Substitutions in a minibinder against the ferredoxin subunit of phenylpropionate dioxygenase

The binder covered a patch of strands, flanked by the N-terminal loop and an arginine-bearing turn, on the ferredoxin subunit of a Pseudonocardiaceae phenylpropionate dioxygenase. All structures and outcomes were computed, and none was confirmed by experiment.

Target sequence: MTRGIDHAIPVCSVDELQDGEAVRVPREQAGTADDITVFNDNGEYFALNDTCTHASASLAEGWVEDGQVECPLHSGAFCLRTGEALGLPAVTDTVAHRVDVLGRIVFLLPDESQLTDGSGHEPA

Starting binder, 80 residues: QSLYEEIMYMIIKLMAKAFAKEFGVDYEEMYEEFEEFMYEYYEENIGDDDSEEAMAEFIENIDEYYDMMAEKYEELKAQQ

Predicted starting complex, target first:
């Protein structure tokens, strides 16, 4: 079943996430195993697991350019659209998540493979 | 506490934050303004409809409300 807007997480307004910027969504808010970082690259929005698979670094601190983010600790890069590791030292793909923009609000739709919480049956 | 209600409150917070920053106005006043819009919208249009279509329509409408308020504030700034 394809998840719709009712499983989306509002992240920020488009005005608050400029080209080349990133915002990290805490895993507790996303309901996921890792924090998820949302990126703006040239007016397109992407999301990846925050933790670089090569090193324990936050991709929110990385360099965004031309559809890629480079890990701040190493030259490893990941494709923003797919999560594919683009060469050494990054050899293990990360997970890409869906991002939708509706109105002026950026929404994160976490990939089901990364969810740690059930379908909303969990009490606080 | 439906998931849709939580999402709507998050949207209102983001709208108020963006508006307050853009126009240099008080966040709490803008939050109350967008929250009031939400309550009136749901009383007039849907009540308990929490479908994806209803949520998308709400987002479109509150976004238009944002633009309307923005135009008013631009006009007020131009007069001063």
């Amino acid at each position: 079943m394809t998840r719709g807007i009712d499983h989306a997480i509002p992240v920020c307004s488009v005005d608050e996430l400029q080209d080349g910027e990133a915002v990290r969504v805490p895993r507790e808010q996303a309901g996921t195993a890792d924090d998820i970082t949302v990126f703006n690259d040239n007016g397109e929005y992407f999301a990846l697991n925050d933790t670089c698979t090569h090193a324990s670094a936050s991709l929110a601190e990385g360099w965004v350019e031309d559809g890629q983010v480079e890990c701040p600790l190493h030259s490893g890069a990941f494709c923003l659209r797919t999560g594919e590791a683009l060469g050494l030292p990054a050899v293990t793909d990360t997970v890409a998540h869906r991002v939708d923009v509706l109105g002026r609000i950026v929404f994160l739709l976490p990939d089901e493979s990364q969810l740690t919480d059930g379908s909303g049956h969990e009490p606080a | 506490q439906s998931l849709y209600e939580e999402i709507m409150y998050m949207i209102i917070k983001l709208m108020a934050k963006a508006f307050a920053k853009e126009f240099g106005v008080d966040y709490e006043e803008m939050y109350e303004e967008f929250e009031e819009f939400m309550y009136e919208y749901y009383e007039e249009n849907i009540g308990d409809d929490d479908s994806e279509e209803a949520m998308a329509e709400f987002i479109e409408n509150i976004d238009e409300y944002y633009d309307m308020m923005a135009e008013k504030y631009e006009e007020l700034k131009a007069q001063q």

Binder helix 1 ran from the target's Asp6 across Pro10 toward Glu16, while helix 3 lay against the target's Ile5, Leu102, Phe107 and Arg104. Each mutant was made from, and compared with, the best design so far, called the reference. Substitutions always refer to the binder.

Mutant 1. Y4K and M10I altered helix 1, where Tyr4 had rested on target Asp6 and Met10 on target Pro10. The mutant was predicted to bind far worse. It could not be placed reliably on the target. Losing the aromatic ring or introducing a shorter, branched side chain may have weakened packing, but the effects were not separated.

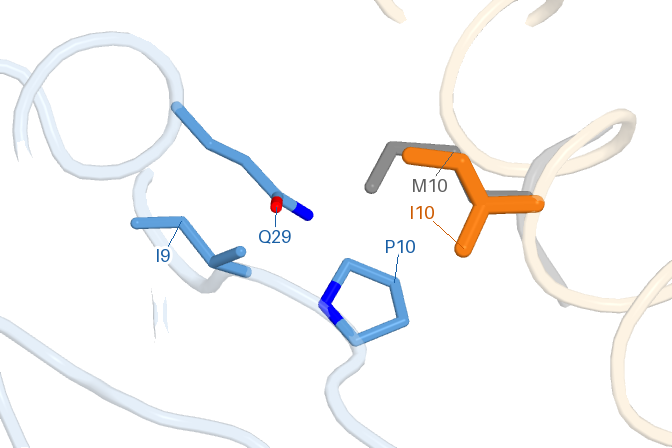
M10I overlaid on the reference pose near target Ile9, Pro10 and Gln29, with the old side chain gray, the new one orange and target residues blue. Each close-up shows one of several predicted models, with close polar atoms joined by dashes; the discussion ignores those that don't recur across predictions.

Mutant 2. L3H replaced a helix 1 leucine touching target Asp6, and D67Y removed a helix 3 salt bridge to target Arg104. Predicted binding was worse. His3 found no stable contact and Tyr67 only grazed the arginine. Binder Glu22 paired with Arg104, but binder Asp63 lost its own bridge, suggesting that the new pairing was insufficient compensation.

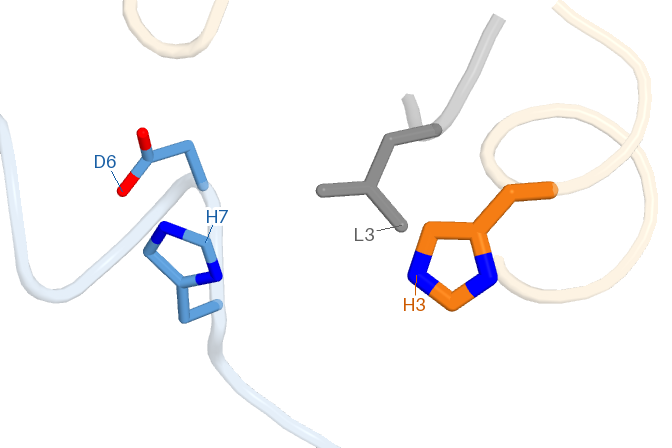
L3H beside target Asp6 and His7.

Mutant 3. A56K and Y66R changed helix 3, where Ala56 had brushed target Leu102 and Tyr66 had lain against target Arg104. This pair was predicted to bind much worse, with no dependable binding mode. A charge beside the nonpolar leucine and repulsion between arginines were both plausible causes.

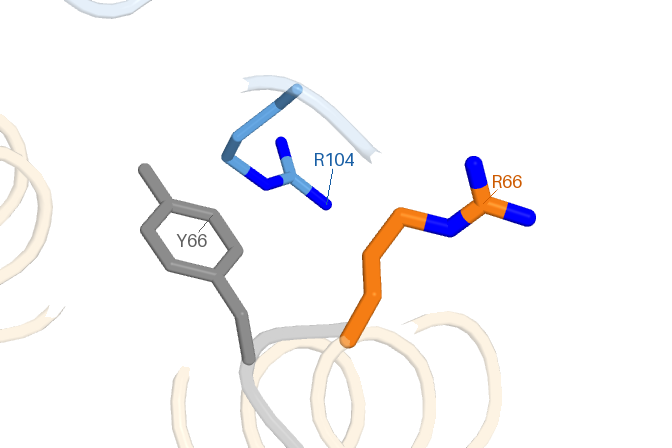
Y66R overlaid on the reference pose beside target Arg104.

Mutant 4. I7Y and I59M replaced isoleucines that had contacted target Pro10 and the target's Leu102 and Phe107, respectively. The prediction was for worse binding, and the position of the binder became uncertain. The rigid tyrosine ring may have been hard to accommodate, or methionine may have fitted less closely than isoleucine at position 59.

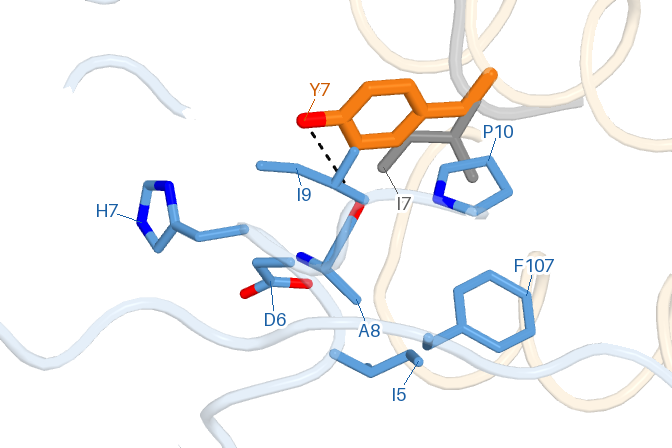
I7Y near target residues Ile5 through Pro10 and Phe107.

Mutant 5. Y4R alone replaced the tyrosine resting on target Asp6. It was predicted to bind worse. Despite its complementary charge, the arginine made no lasting target contact. The binder shifted, gaining contacts with target Ile105 and Asp15, while its Leu3 left Asp6 and its Leu14 left target Val11. The ring had probably helped seat this end of helix 1.

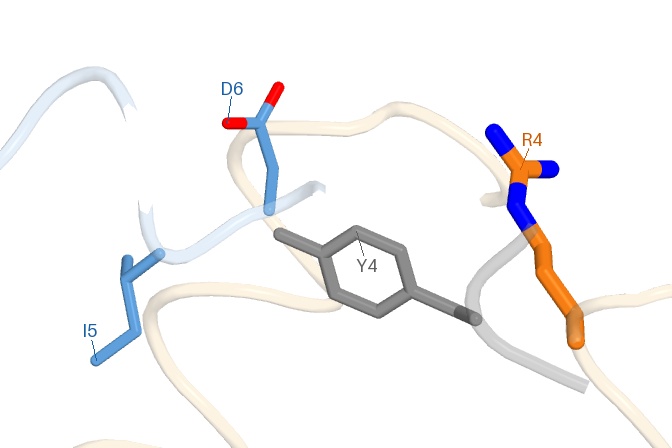
Y4R beside target Ile5 and Asp6.

Mutant 6. Y4N, M10R and D63M were combined. Tyr4 and Met10 had touched target Asp6 and Pro10, while Asp63 had contacted target Gly103 and held target Arg104 through a salt bridge and a backbone hydrogen bond. Modelled binding was far worse, and no reliable complex emerged. Polar replacements in helix 1 or added bulk at the target's turn could have been responsible.

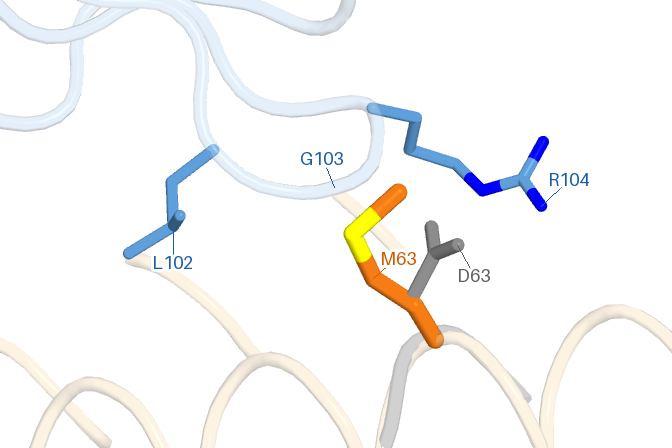
D63M overlaid on the reference pose near target Leu102, Gly103 and Arg104.

Mutant 7. I11L changed a residue set against target Pro10 and Phe107, and M55Q changed one against target Ile5. The combination was predicted to bind much worse and lacked a trustworthy pose. Leucine preserved hydrophobicity but altered the branching, whereas glutamine put a polar amide beside a nonpolar partner; either might have spoiled the fit.

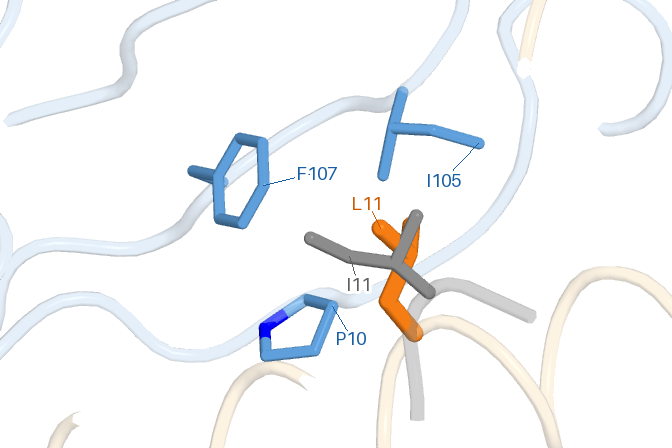
I11L near target Pro10, Ile105 and Phe107.

Mutant 8. L14I, M15L and D63A came together. Leu14 had covered target Pro10, Val11, Cys12 and Ile105, Met15 had touched target Arg104 and Ile105, and Asp63 had bonded to Arg104. The mutant was predicted to bind better and became the reference. Ile14 additionally reached target Ser13, Leu15 kept only Ile105, and Ala63 sat against Gly103 and Arg104. Binder Ile11, Ile59 and Glu60 gained contacts with target Ile105, Ile5 and Leu102, respectively. Closer packing apparently outweighed the lost polar bonds, although no substitution could be credited individually.

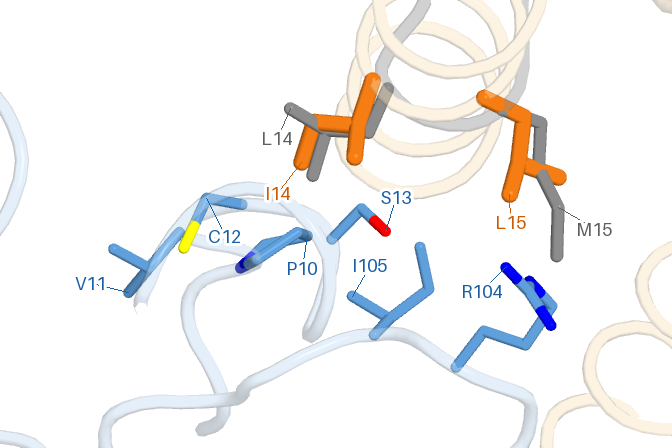
L14I and M15L near target Pro10 through Ser13, Arg104 and Ile105.

Mutant 9. I7V, A18V and A63M replaced residues touching target Pro10, Glu16 and the Gly103–Arg104 turn, respectively. Binding was predicted to be far worse, and the model could not settle on a placement. Valine may have been too short at position 7, or the larger residues at 18 and 63 may have held the helices away.

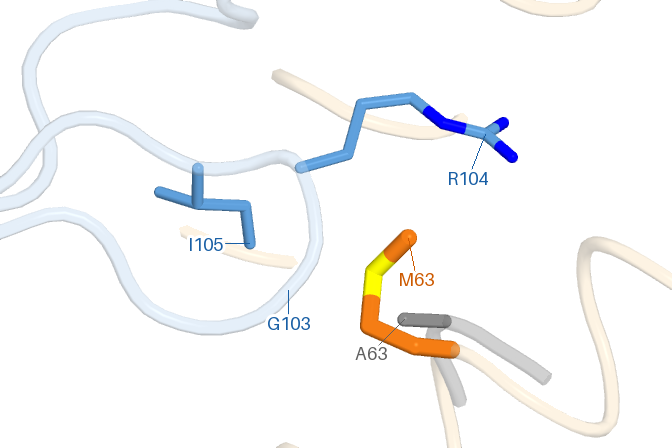
A63M near target Gly103, Arg104 and Ile105.

Mutant 10. E52V removed a helix 3 glutamate that had touched target Arg3 and Ile5, hydrogen-bonded to the Gly4 backbone and lain near the like-charged Asp6. The result was worse predicted binding. Val52 contacted Ile5 and Asp6. Removing the repulsion was therefore not sufficient, perhaps because valine could not reach as far along the target's N-terminal loop.

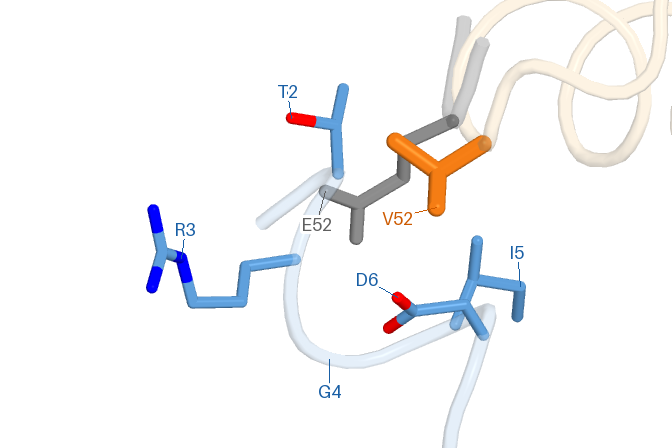
E52V beside target residues Thr2 through Asp6.

Mutant 11. I7M replaced the isoleucine on target Pro10. It was predicted to bind better and was carried forward. Met7 retained Pro10 and also reached target Ile5. A longer, flexible, nonpolar side chain probably suited the space between the target's strand and loop.

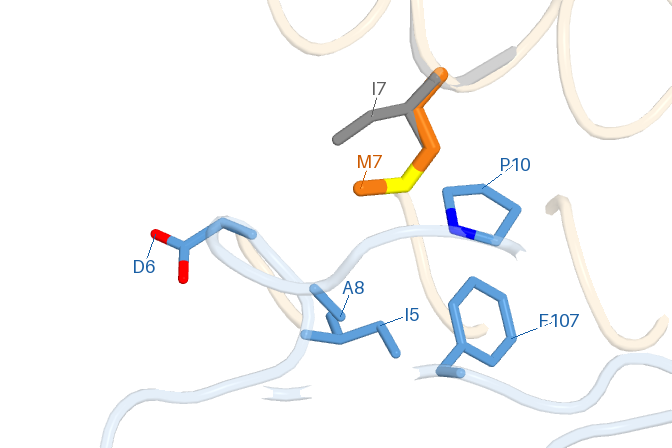
I7M near target Ile5, Asp6, Ala8, Pro10 and Phe107.

Mutant 12. K17Y replaced a helix 1 lysine that only brushed target Glu16. Predicted binding became much worse, with no credible pose. So light a contact did not explain the size of the loss, although the lysine might have supplied longer-range attraction to this acidic edge.

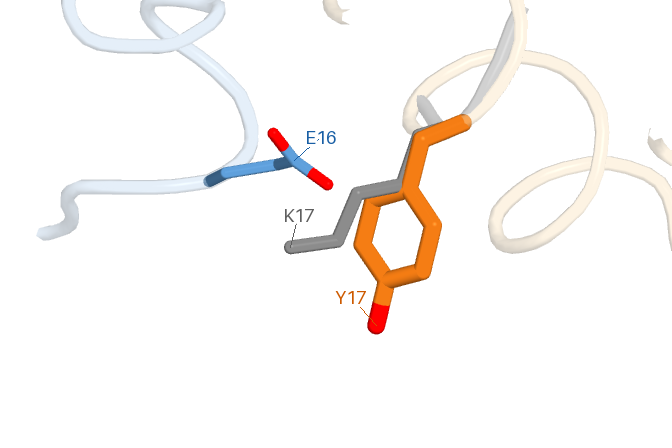
K17Y overlaid on the reference pose beside target Glu16.

Mutant 13. E52K and A56I altered helix 3. Glu52 had contacted target Gly4 and Ile5, hydrogen-bonding to the latter's backbone near Asp6, and Ala56 had scarcely reached target Leu102. The pair was predicted to bind better and formed the new reference. Lys52 lay against target Thr2 and Ile5, and Ile56 against Thr2 and Leu102. Relief of charge repulsion without loss of length, fuller nonpolar packing, or both may have contributed.

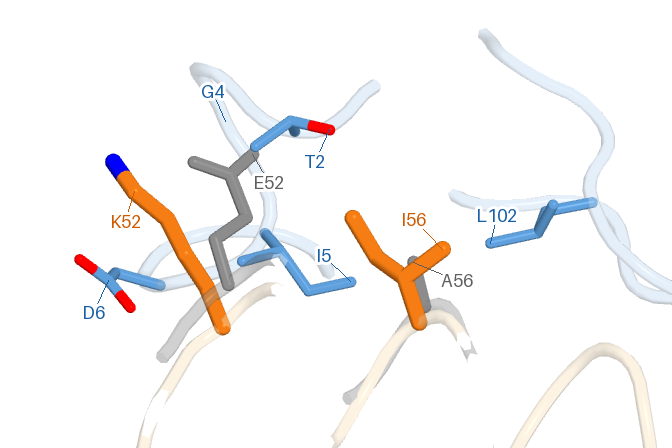
E52K and A56I near target Thr2, Gly4, Ile5, Asp6 and Leu102.

Mutant 14. K21D, I56Y and Y66K replaced a lysine without a persistent target contact, the isoleucine on target Thr2 and Leu102, and the tyrosine on target Arg104. This mutant was predicted to bind far worse and could not be positioned with confidence. Possible causes included crowding at position 56, a positive charge facing Arg104, and added negative charge toward the target's acidic edge.

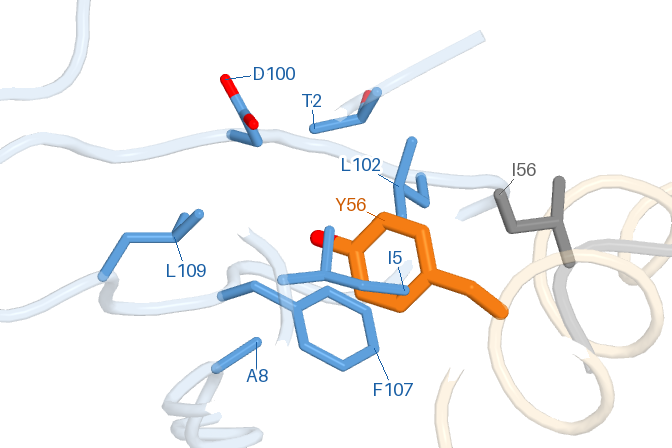
I56Y near target Thr2, Ile5, Ala8, Leu102 and Phe107.

Mutant 15. M7R and M10R replaced the methionines on target Pro10, of which Met7 had also touched target Ile5 and Ala8. Much worse binding was predicted. Arg7 hydrogen-bonded to the backbone of target Asp6 and Ala8 and contacted His7 and Pro10, while Arg10 touched Pro10 and Gln29. However, binder Leu3 and Tyr4 both lost hold of Asp6. The new bonds probably did not repay that loss and the cost of placing charges over a nonpolar surface.

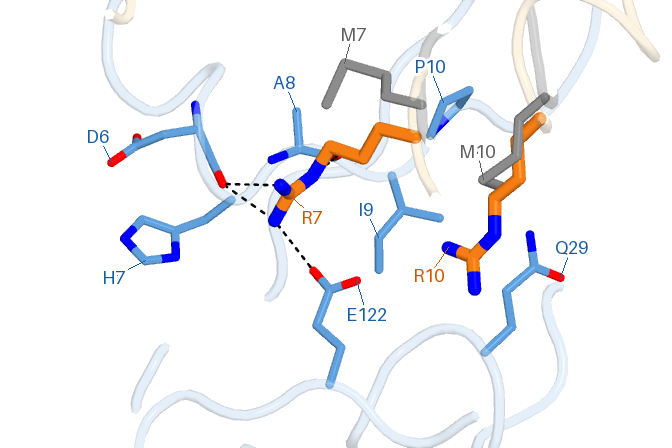
M7R and M10R near target Asp6 through Pro10 and Gln29.

Mutant 16. M7A, A63L and Y66A changed the methionine spanning target Ile5, Ala8 and Pro10, the alanine at the Gly103–Arg104 turn, and the tyrosine on Arg104. The mutant was predicted to bind far worse, leaving its placement unresolved. The truncations likely removed useful packing, and leucine may have crowded the turn.

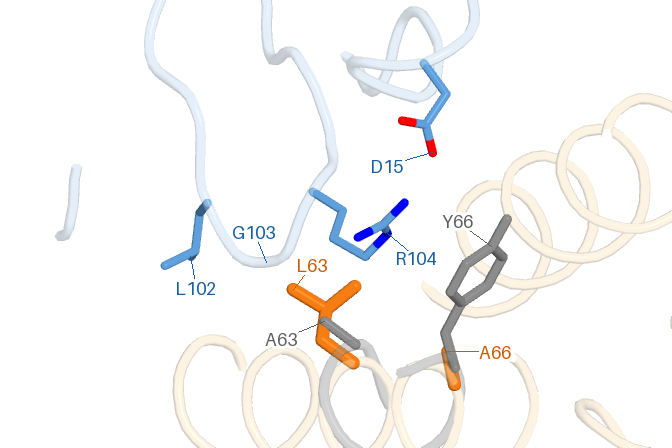
A63L and Y66A overlaid on the reference pose near target Asp15, Leu102, Gly103 and Arg104.

Mutant 13 was the best design overall, carrying I7M, L14I, M15L, E52K, A56I and D63A. It had a confidently modelled interface and was predicted to bind far better than the starting binder.

Final binder: QSLYEEMMYMIIKILAKAFAKEFGVDYEEMYEEFEEFMYEYYEENIGDDDSKEAMIEFIENIAEYYDMMAEKYEELKAQQ

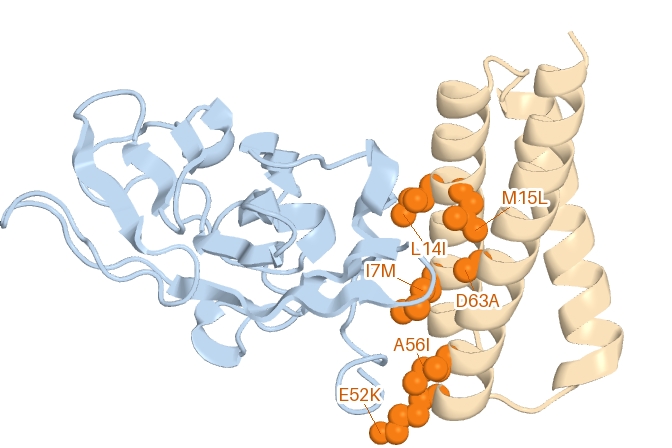
The final complex, with the target pale blue, the binder pale orange and side chains that differ from the start as orange spheres.

The predictions favored a nonpolar center: binder Met7, Met10, Ile11, Ile14 and Leu15 over the target's Pro10 strand and Ile105, and binder Ile56 and Ile59 over target Leu102 and Phe107. Among these, only the gain from Met7 was isolated. At the edges, they favored a long side chain at binder position 52 along the N-terminal loop, Tyr4 at target Asp6, and Lys17 near target Glu16. Around target Arg104, the preferred binder arrangement was a small residue at 63, an aromatic ring at 66 and an acid at 67.

Single substitutions argued against arginine at binder position 4, tyrosine at 17 and valine at 52. Combined substitutions suggested, less directly, avoiding charges over Pro10 or Leu102, short side chains at 7, large ones at 63, and positive charge at 66 facing Arg104.